# Reading a minibinder's interface with a Sphingobium AraC family regulator

The surface this binder covers is mostly helical, with hydrophobic side chains lying among charged ones, many of them arginines. It belongs to an AraC family transcriptional regulator from Sphingobium, and the sequence shown may be just one domain of that protein.

Target: MTDTPTLSEVADKLHIAQRTLIRRLGRLGTTYQEITDRFLFCRAREMLENDQLAIKEIAAAIGFDDPANFGKAFKRWCGMSPGSYRKQRQDMGGTGPALSAETH

Starting design, a 76-residue minibinder: MSAKELQRELLILYIEFAAKSAEKELTKEYKKFVKKKLDDLIKLANKNIGKPNGIEEYKKTIKKYRKELKEFKKKQ

Computed backbone of the complex, before any changes:
């Protein structure tokens, strides 16, 4: 079960028909799925910045039953696996300090 | 409130805002409501700093949505 509401649920909360919601989002050049994917991607990306959170924990927190399904979804959203994304960010900050041996 | 409920609330709020924006229905009163809602959610995230419930991690996402609202506001 995912954490995201269905299109029907959201349309009901807004008191509009599903077709109307689809049309309105289409005017902005987007779809319900693109918005939900972006939302989940942004959340996952923020959580990946926390090195204390395992990929498995992130998957569970955003509503994926299986970390493998999260990995596939994240790769679709971003073009790389969650683990690769985290490693790339760590490598960008991986300039080693030259000073540690000389400090008290 | 759980991290699941927070995620649903943020998504619904974002889609409602987008749907109203597409129809040029963003009243001053509605924009104020959305801002207050996002500010309240940031307060919730702050109250959950250090807790393993996943709520703290939404703080940056909520701030990004607030920034996006500011940009839509300039277009109106």
């Amino acid at each position: 079960m995912t954490d995201t509401p269905t299109l029907s649920e959201v349309a009901d909360k807004l008191h509009i028909a599903q077709r109307t919601l689809i049309r309105r989002l289409g005017r902005l050049g987007t779809t319900y799925q693109e918005i939900t994917d972006r939302f989940l991607f942004c959340r996952a990306r923020e959580m990946l910045e926390n090195d204390q959170l395992a990929i498995k924990e992130i998957a569970a927190a955003i509503g994926f039953d299986d970390p493998a399904n999260f990995g596939k979804a994240f790769k679709r959203w971003c073009g790389m696996s969650p683990g690769s994304y985290r490693k790339q960010r760590q490598d960008m900050g991986g300039t080693g300090p030259a000073l540690s041996a000389e400090t008290h | 409130m759980s991290a699941k409920e927070l995620q649903r609330e943020l998504l619904i709020l974002y889609i409602e805002f987008a749907a109203k924006s597409a129809e040029k229905e963003l009243t001053k009163e509605y924009k104020k409501f959305v801002k207050k809602k996002l500010d309240d959610l940031i307060k919730l995230a702050n109250k959950n700093i250090g807790k393993p419930n996943g709520i703290e991690e939404y703080k940056k996402t909520i701030k990004k949505y607030r920034k996006e609202l500011k940009e839509f506001k300039k277009k109106q």

Every structure and binding effect here is computed, and none is measured. Each mutant is made from and compared with the reference, the best design so far. Substitutions are always in the binder, which begins with its first and third helices against the target.

## 1. Mutant R8K+E25P

Relative to the starting design, is R8K+E25P a tighter or a looser binder?

Prediction: Neither; affinity about matches the reference.

In the first helix, Lys8 still rests on target Pro5 but lacks the salt bridge that Arg8 makes with target Glu9. In the following loop, Glu25 only grazes target Arg24, and proline finds no lasting partner. Binder Glu23 also loses its bridge to target Arg27, so these charge pairs may be dispensable, or their loss offset.

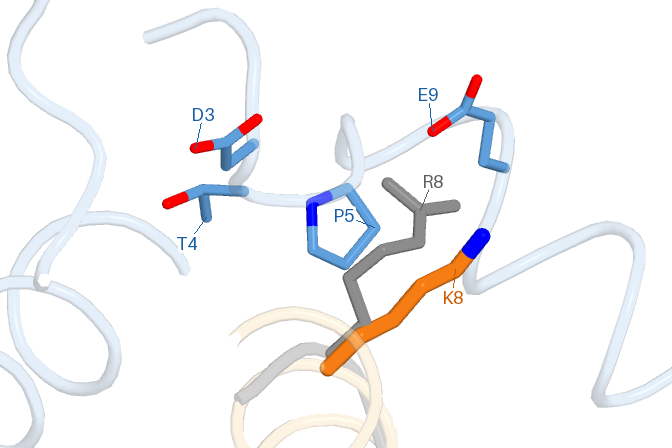
R8K near target Asp3, Thr4, Pro5 and Glu9, with the old side chain gray, the new one orange and target residues blue. Each close-up shows one of several predicted models, with close polar atoms joined by dashes; a bond that most other predictions lack is treated as absent in the text.

## 2. Mutant E57N

What is the net effect on binding of E57N?

Prediction: Essentially none.

This third-helix position trades contact with target Met47 for a backbone hydrogen bond with target Arg43. That arginine also gains a hydrogen bond from binder Thr61 and loses one from binder Tyr58, which suggests an even exchange.

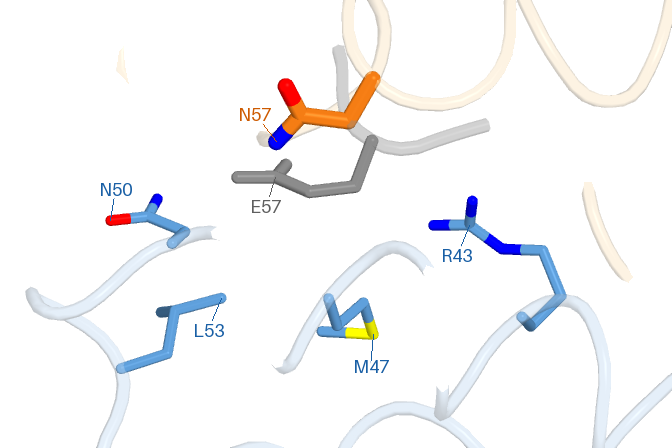
E57N with target Arg43, Met47, Asn50 and Leu53.

## 3. Mutant E25G

Is this binder improved by E25G?

Prediction: It appears not; binding worsens.

Glu25 has little direct contact to lose, yet binder Glu23 parts from target Arg27, and binder Tyr14 and Glu68 lose their bonds to target Arg38. Glycine may make the loop too flexible, which proline would not.

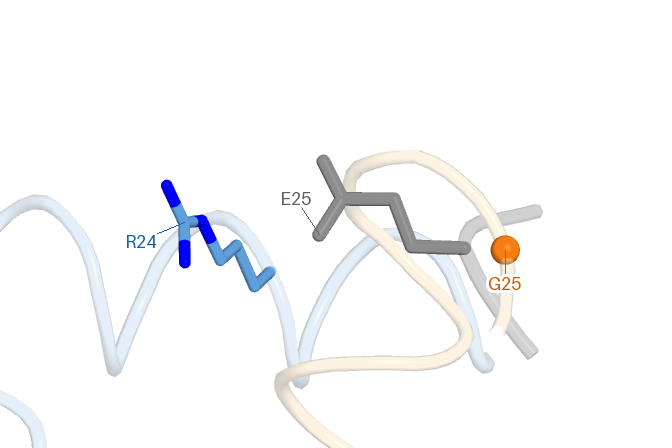
E25G beside target Arg24.

## 4. Mutant L10Y+E68Q

What verdict would you give L10Y+E68Q?

Prediction: Unfavourable; binding goes down.

Leu10, in the first helix, lies against target Phe39, but the larger tyrosine makes no stable contact. In the third helix, neutral Gln68 cannot keep the glutamate's salt bridge to target Arg38, and binder Tyr14 loses its hydrogen bond there too. Either substitution could be responsible.

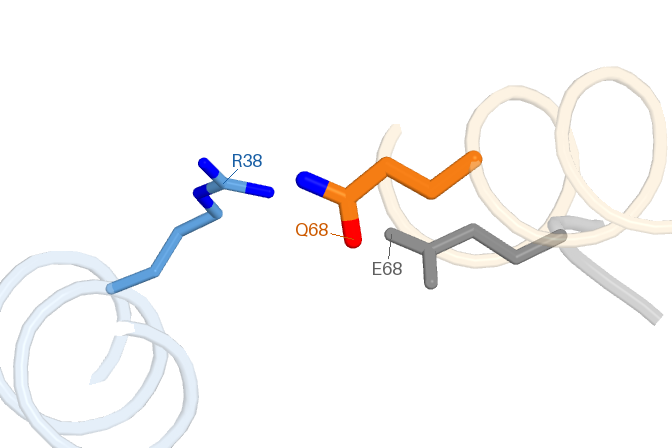
E68Q beside target Arg38.

## 5. Mutant L11S

Is L11S a tighter or a looser binder than the reference?

Prediction: Looser, and its placement on the target is uncertain.

Leu11, in the first helix, nestles among target Thr4, Pro5, Thr36 and Phe39. No reliable model shows what serine does instead, but a small polar side chain probably leaves this largely nonpolar site unfilled.

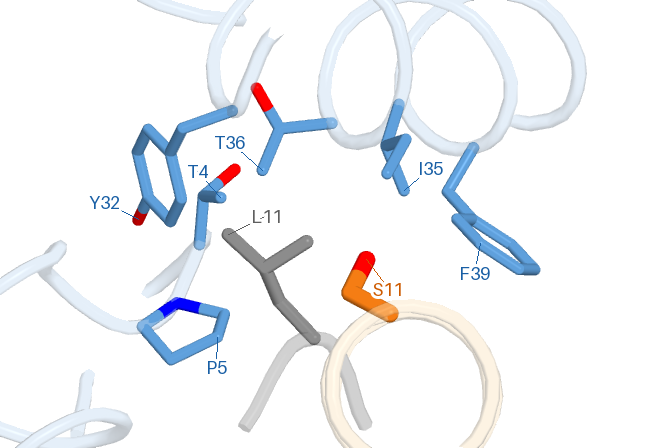
L11S amid target Thr4, Pro5, Tyr32, Ile35, Thr36 and Phe39.

## 6. Mutant L11I

How does binding change overall with L11I?

Prediction: No appreciable net effect.

Isoleucine keeps the leucine's contacts with target Thr4, Pro5 and Phe39, though not Thr36. Set beside serine, this suggests that the site needs hydrophobic bulk and allows some freedom in its shape.

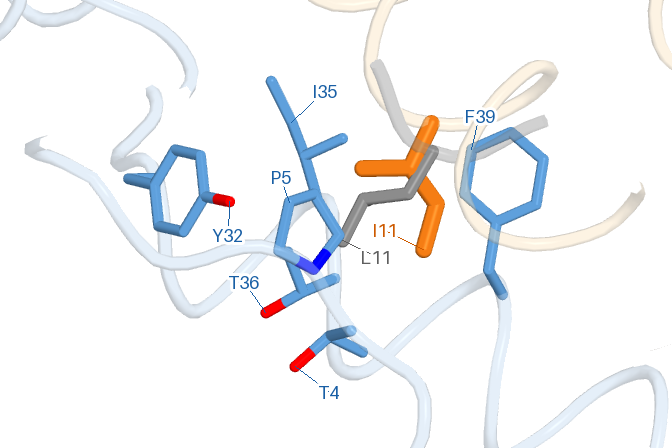
L11I amid target Thr4, Pro5, Tyr32, Ile35, Thr36 and Phe39.

## 7. Mutant K60R

Does K60R improve this binder?

Prediction: It appears not; little changes.

At this third-helix position, both lysine and arginine lie along target Glu46 and form a salt bridge with target Glu49. Either long, positive side chain seems to suit this acidic spot.

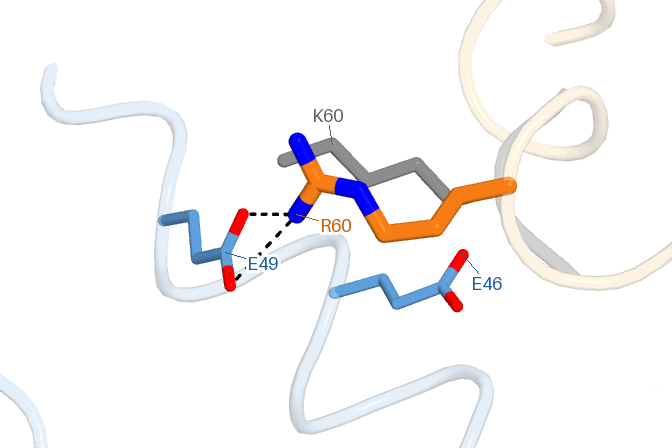
K60R with target Glu46 and Glu49.

## 8. Mutant E23W+Y58D

How would you judge E23W+Y58D for binding the target?

Prediction: Unfavourable; binding drops.

In the loop, Trp23 keeps contact with target Arg24 and makes a backbone hydrogen bond with Arg27, but forfeits the glutamate's salt bridges to target Arg23 and Arg27. In the third helix, Asp58 loses the tyrosine's packing and hydrogen bond with target Arg43. The whole binder also moves, so the blame cannot be divided.

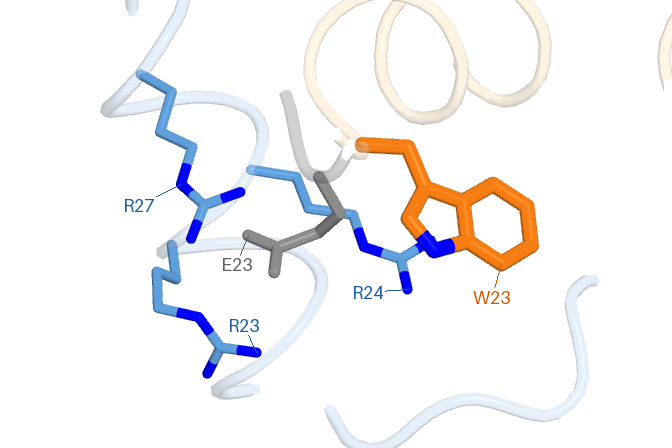
E23W with target Arg23, Arg24 and Arg27.

## 9. Mutant K64R

Does K64R bind more tightly or more loosely than the reference?

Prediction: Neither; affinity is about level.

Lys64, in the third helix, sits near another positive charge, target Arg45. Arginine adds contact with target Cys42 and a salt bridge to Glu46, but the likely repulsion remains. Extra contacts need not raise predicted affinity.

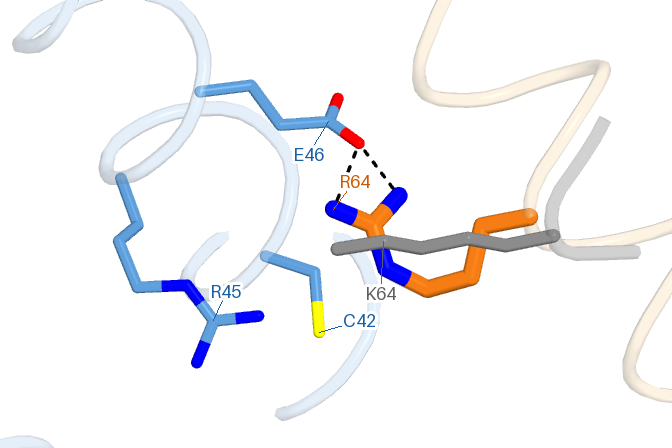
K64R with target Cys42, Arg45 and Glu46.

## 10. Mutant A22L

What is the net effect on binding of A22L?

Prediction: A large net gain.

Ala22, in the loop after the first helix, touches target Arg24, Arg27 and Leu28. Leucine lies against Arg24 and Leu28 and makes a backbone hydrogen bond with Arg27, its larger side chain plausibly covering more of the leucine and the arginine's nonpolar stem.

The binder also settles into a different position. Its Ala19 and Glu23 gain backbone hydrogen bonds with target Arg24 and Arg27 respectively, while the salt bridge from Glu23 to Arg27 goes. A22L becomes the reference, and the binder's second helix now meets the target.

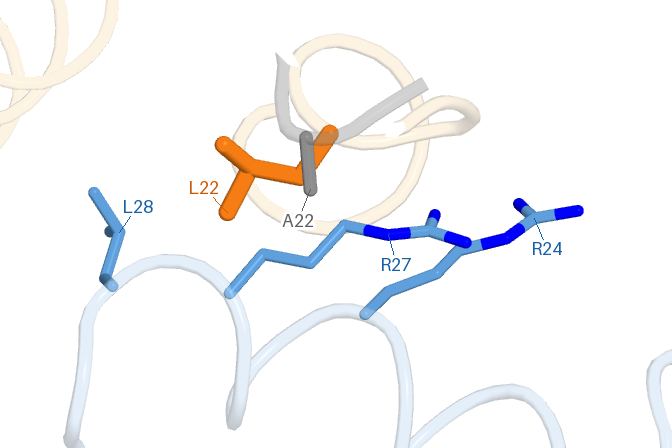
A22L with target Arg24, Arg27 and Leu28.

## 11. Mutant L10A

Is the new reference improved by L10A?

Prediction: It appears not; binding stays much the same.

Leu10 now only brushes target Phe39, as does alanine, so trimming it probably costs little. Some contacts elsewhere disappear, including binder Ala45 against Phe39, without a clear penalty.

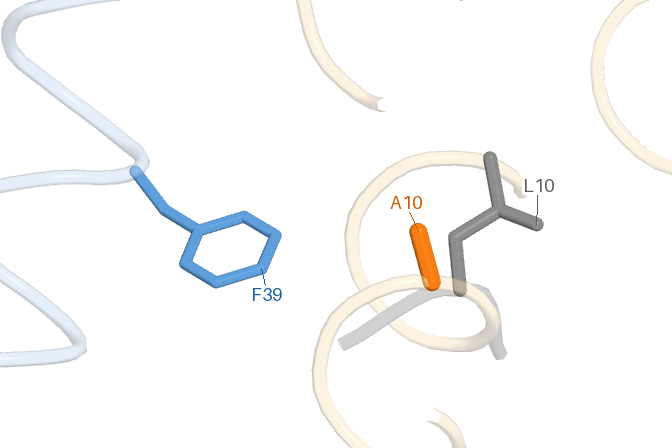
L10A beside target Phe39.

## 12. Mutant I42M

What is your verdict on I42M?

Prediction: Favourable; binding goes up.

Ile42, in the second helix, meets target Arg38, Phe39 and Cys42. Methionine keeps Arg38 and Phe39 but not Cys42, while binder Gln7 gains contact with Phe39. These contacts do not clearly explain the gain. The reference is now A22L+I42M.

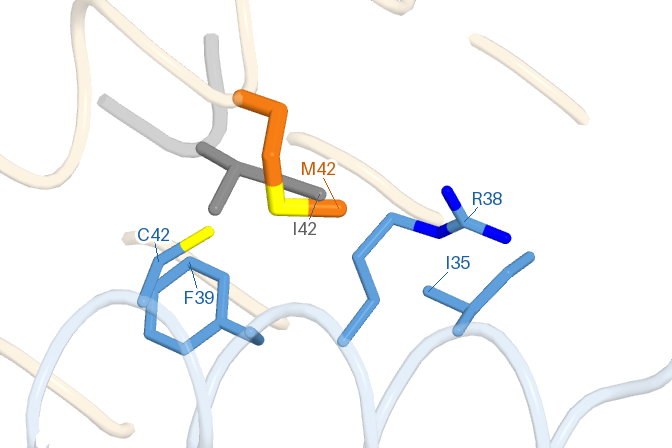
I42M with target Ile35, Arg38, Phe39 and Cys42.

## 13. Mutant I12W+A19G

Relative to the reference, is I12W+A19G tighter or looser?

Prediction: Far looser.

Both sites are in the first helix. Ile12 touches target Lys13, and tryptophan spreads onto Pro5, Glu9 and Val10 as well, while binder Arg8 loses its hold on target Pro5 and Glu9. Gly19 retains the alanine's backbone hydrogen bond with target Arg24. The ring may crowd out Arg8, glycine may destabilize the helix, or both.

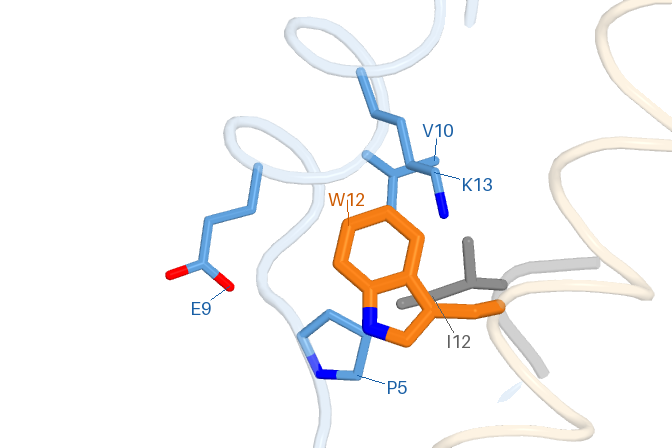
I12W with target Pro5, Glu9, Val10 and Lys13.

## 14. Mutant K4H+N46F

What does K4H+N46F do to binding overall?

Prediction: A net loss.

Lys4, early in the first helix, forms a salt bridge with target Asp3, hydrogen-bonds to the backbone of Ala60 and touches Ala61. Shorter, mostly neutral histidine merely rests on Asp3. In the second helix, Asn46 contacts target Cys42 and Arg43, whereas phenylalanine contacts Arg38 and Cys42. Lost polar bonds may matter, but neither substitution is tested alone.

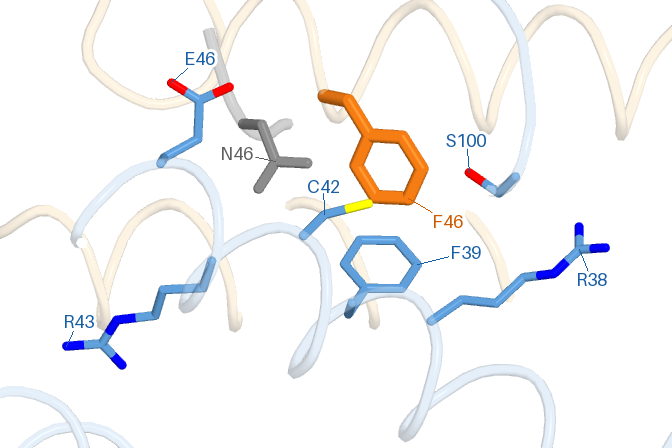
N46F with target Arg38, Phe39, Cys42, Arg43 and Glu46.

## 15. Mutant E25P+M42I

Is this binder improved by E25P+M42I?

Prediction: It appears so; binding strengthens.

Pro25, like the glutamate, only skims target Arg27. The restored Ile42 adds target Cys42 and Arg43 to the methionine's contacts with Arg38 and Phe39, and binder Glu23 gains a salt bridge to target Arg24.

This mutant differs from that of trial 10 only by proline, and methionine outperformed isoleucine in trial 12. That points indirectly to proline, perhaps through a stiffer loop, although it brought no gain alongside R8K in trial 1. The reference becomes A22L+E25P.

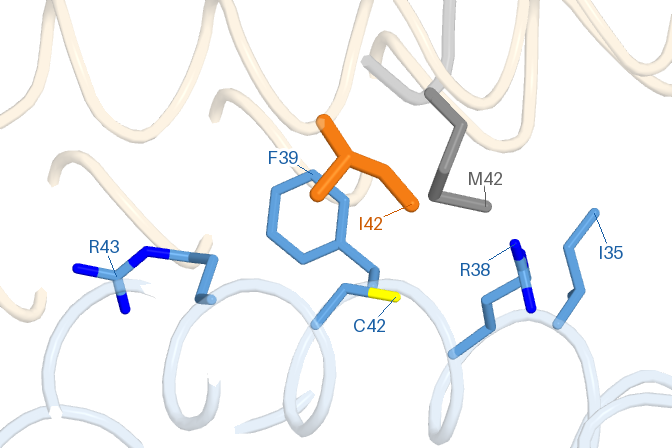
M42I with target Ile35, Arg38, Phe39, Cys42 and Arg43.

## 16. Mutant K43Q+I49Q

What verdict would you give K43Q+I49Q?

Prediction: Unfavourable; binding falls.

Lys43, in the second helix, makes slight contact with target Glu46, which glutamine does not sustain. In the next loop, Gln49 lies against target Arg43, which isoleucine hardly reaches. Elsewhere, binder Leu11 loses target Thr4 and binder Ile12 loses target Pro5. Those losses or the missing positive charge may contribute, but the substitutions cannot be judged separately.

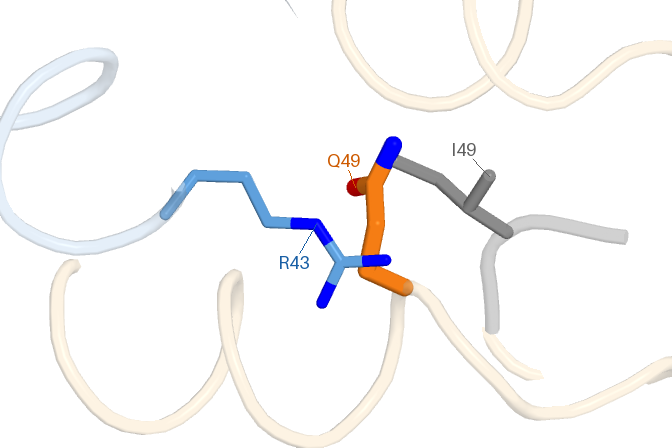
I49Q beside target Arg43.

## What this target wants from a binder

The best design is A22L+E25P, predicted to bind far better than the start, with a confidently modelled interface.

Final design: MSAKELQRELLILYIEFAAKSLEKPLTKEYKKFVKKKLDDLIKLANKNIGKPNGIEEYKKTIKKYRKELKEFKKKQ

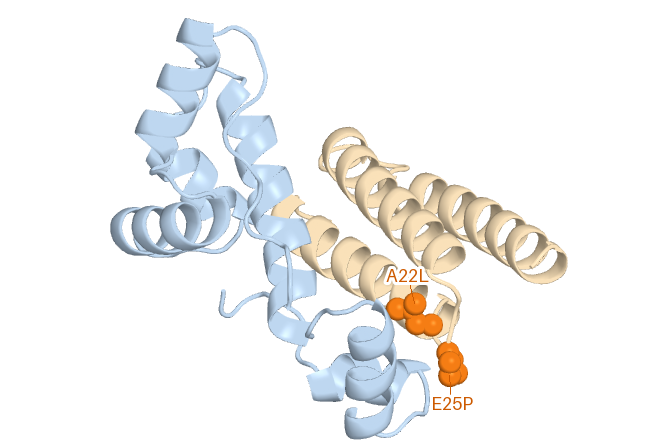
The whole final complex, with the target pale blue, the binder pale orange and side chains that differ from the start as orange spheres.

The predictions favour a hydrophobic face on the binder's first helix. Position 11 needs bulk, such as leucine or isoleucine, against target Thr4, Pro5 and Phe39. Binder Ile12, Tyr14 and Ile15 extend this face over target Lys13, Ile35, Val10 and Tyr32, while binder Leu10 appears expendable.

In the loop, they favour leucine at 22 against target Arg24 and Leu28 and, in that setting, proline at 25. The second helix offers a hydrophobic residue at 42, isoleucine or methionine, to target Arg38 and Phe39. Around these, the final model pairs binder Lys4, Arg8, Glu23 and Asp39 with target Asp3, Glu9, Arg24 and Arg38 respectively, though these bridges are not tested singly.

The predictions argue against serine at 11 and glycine at 25. They also disfavour L10Y+E68Q, E23W+Y58D, I12W+A19G, K4H+N46F and K43Q+I49Q, but only as pairs. Most of these introduce an aromatic ring, so added bulk is no general route to higher predicted affinity on this surface.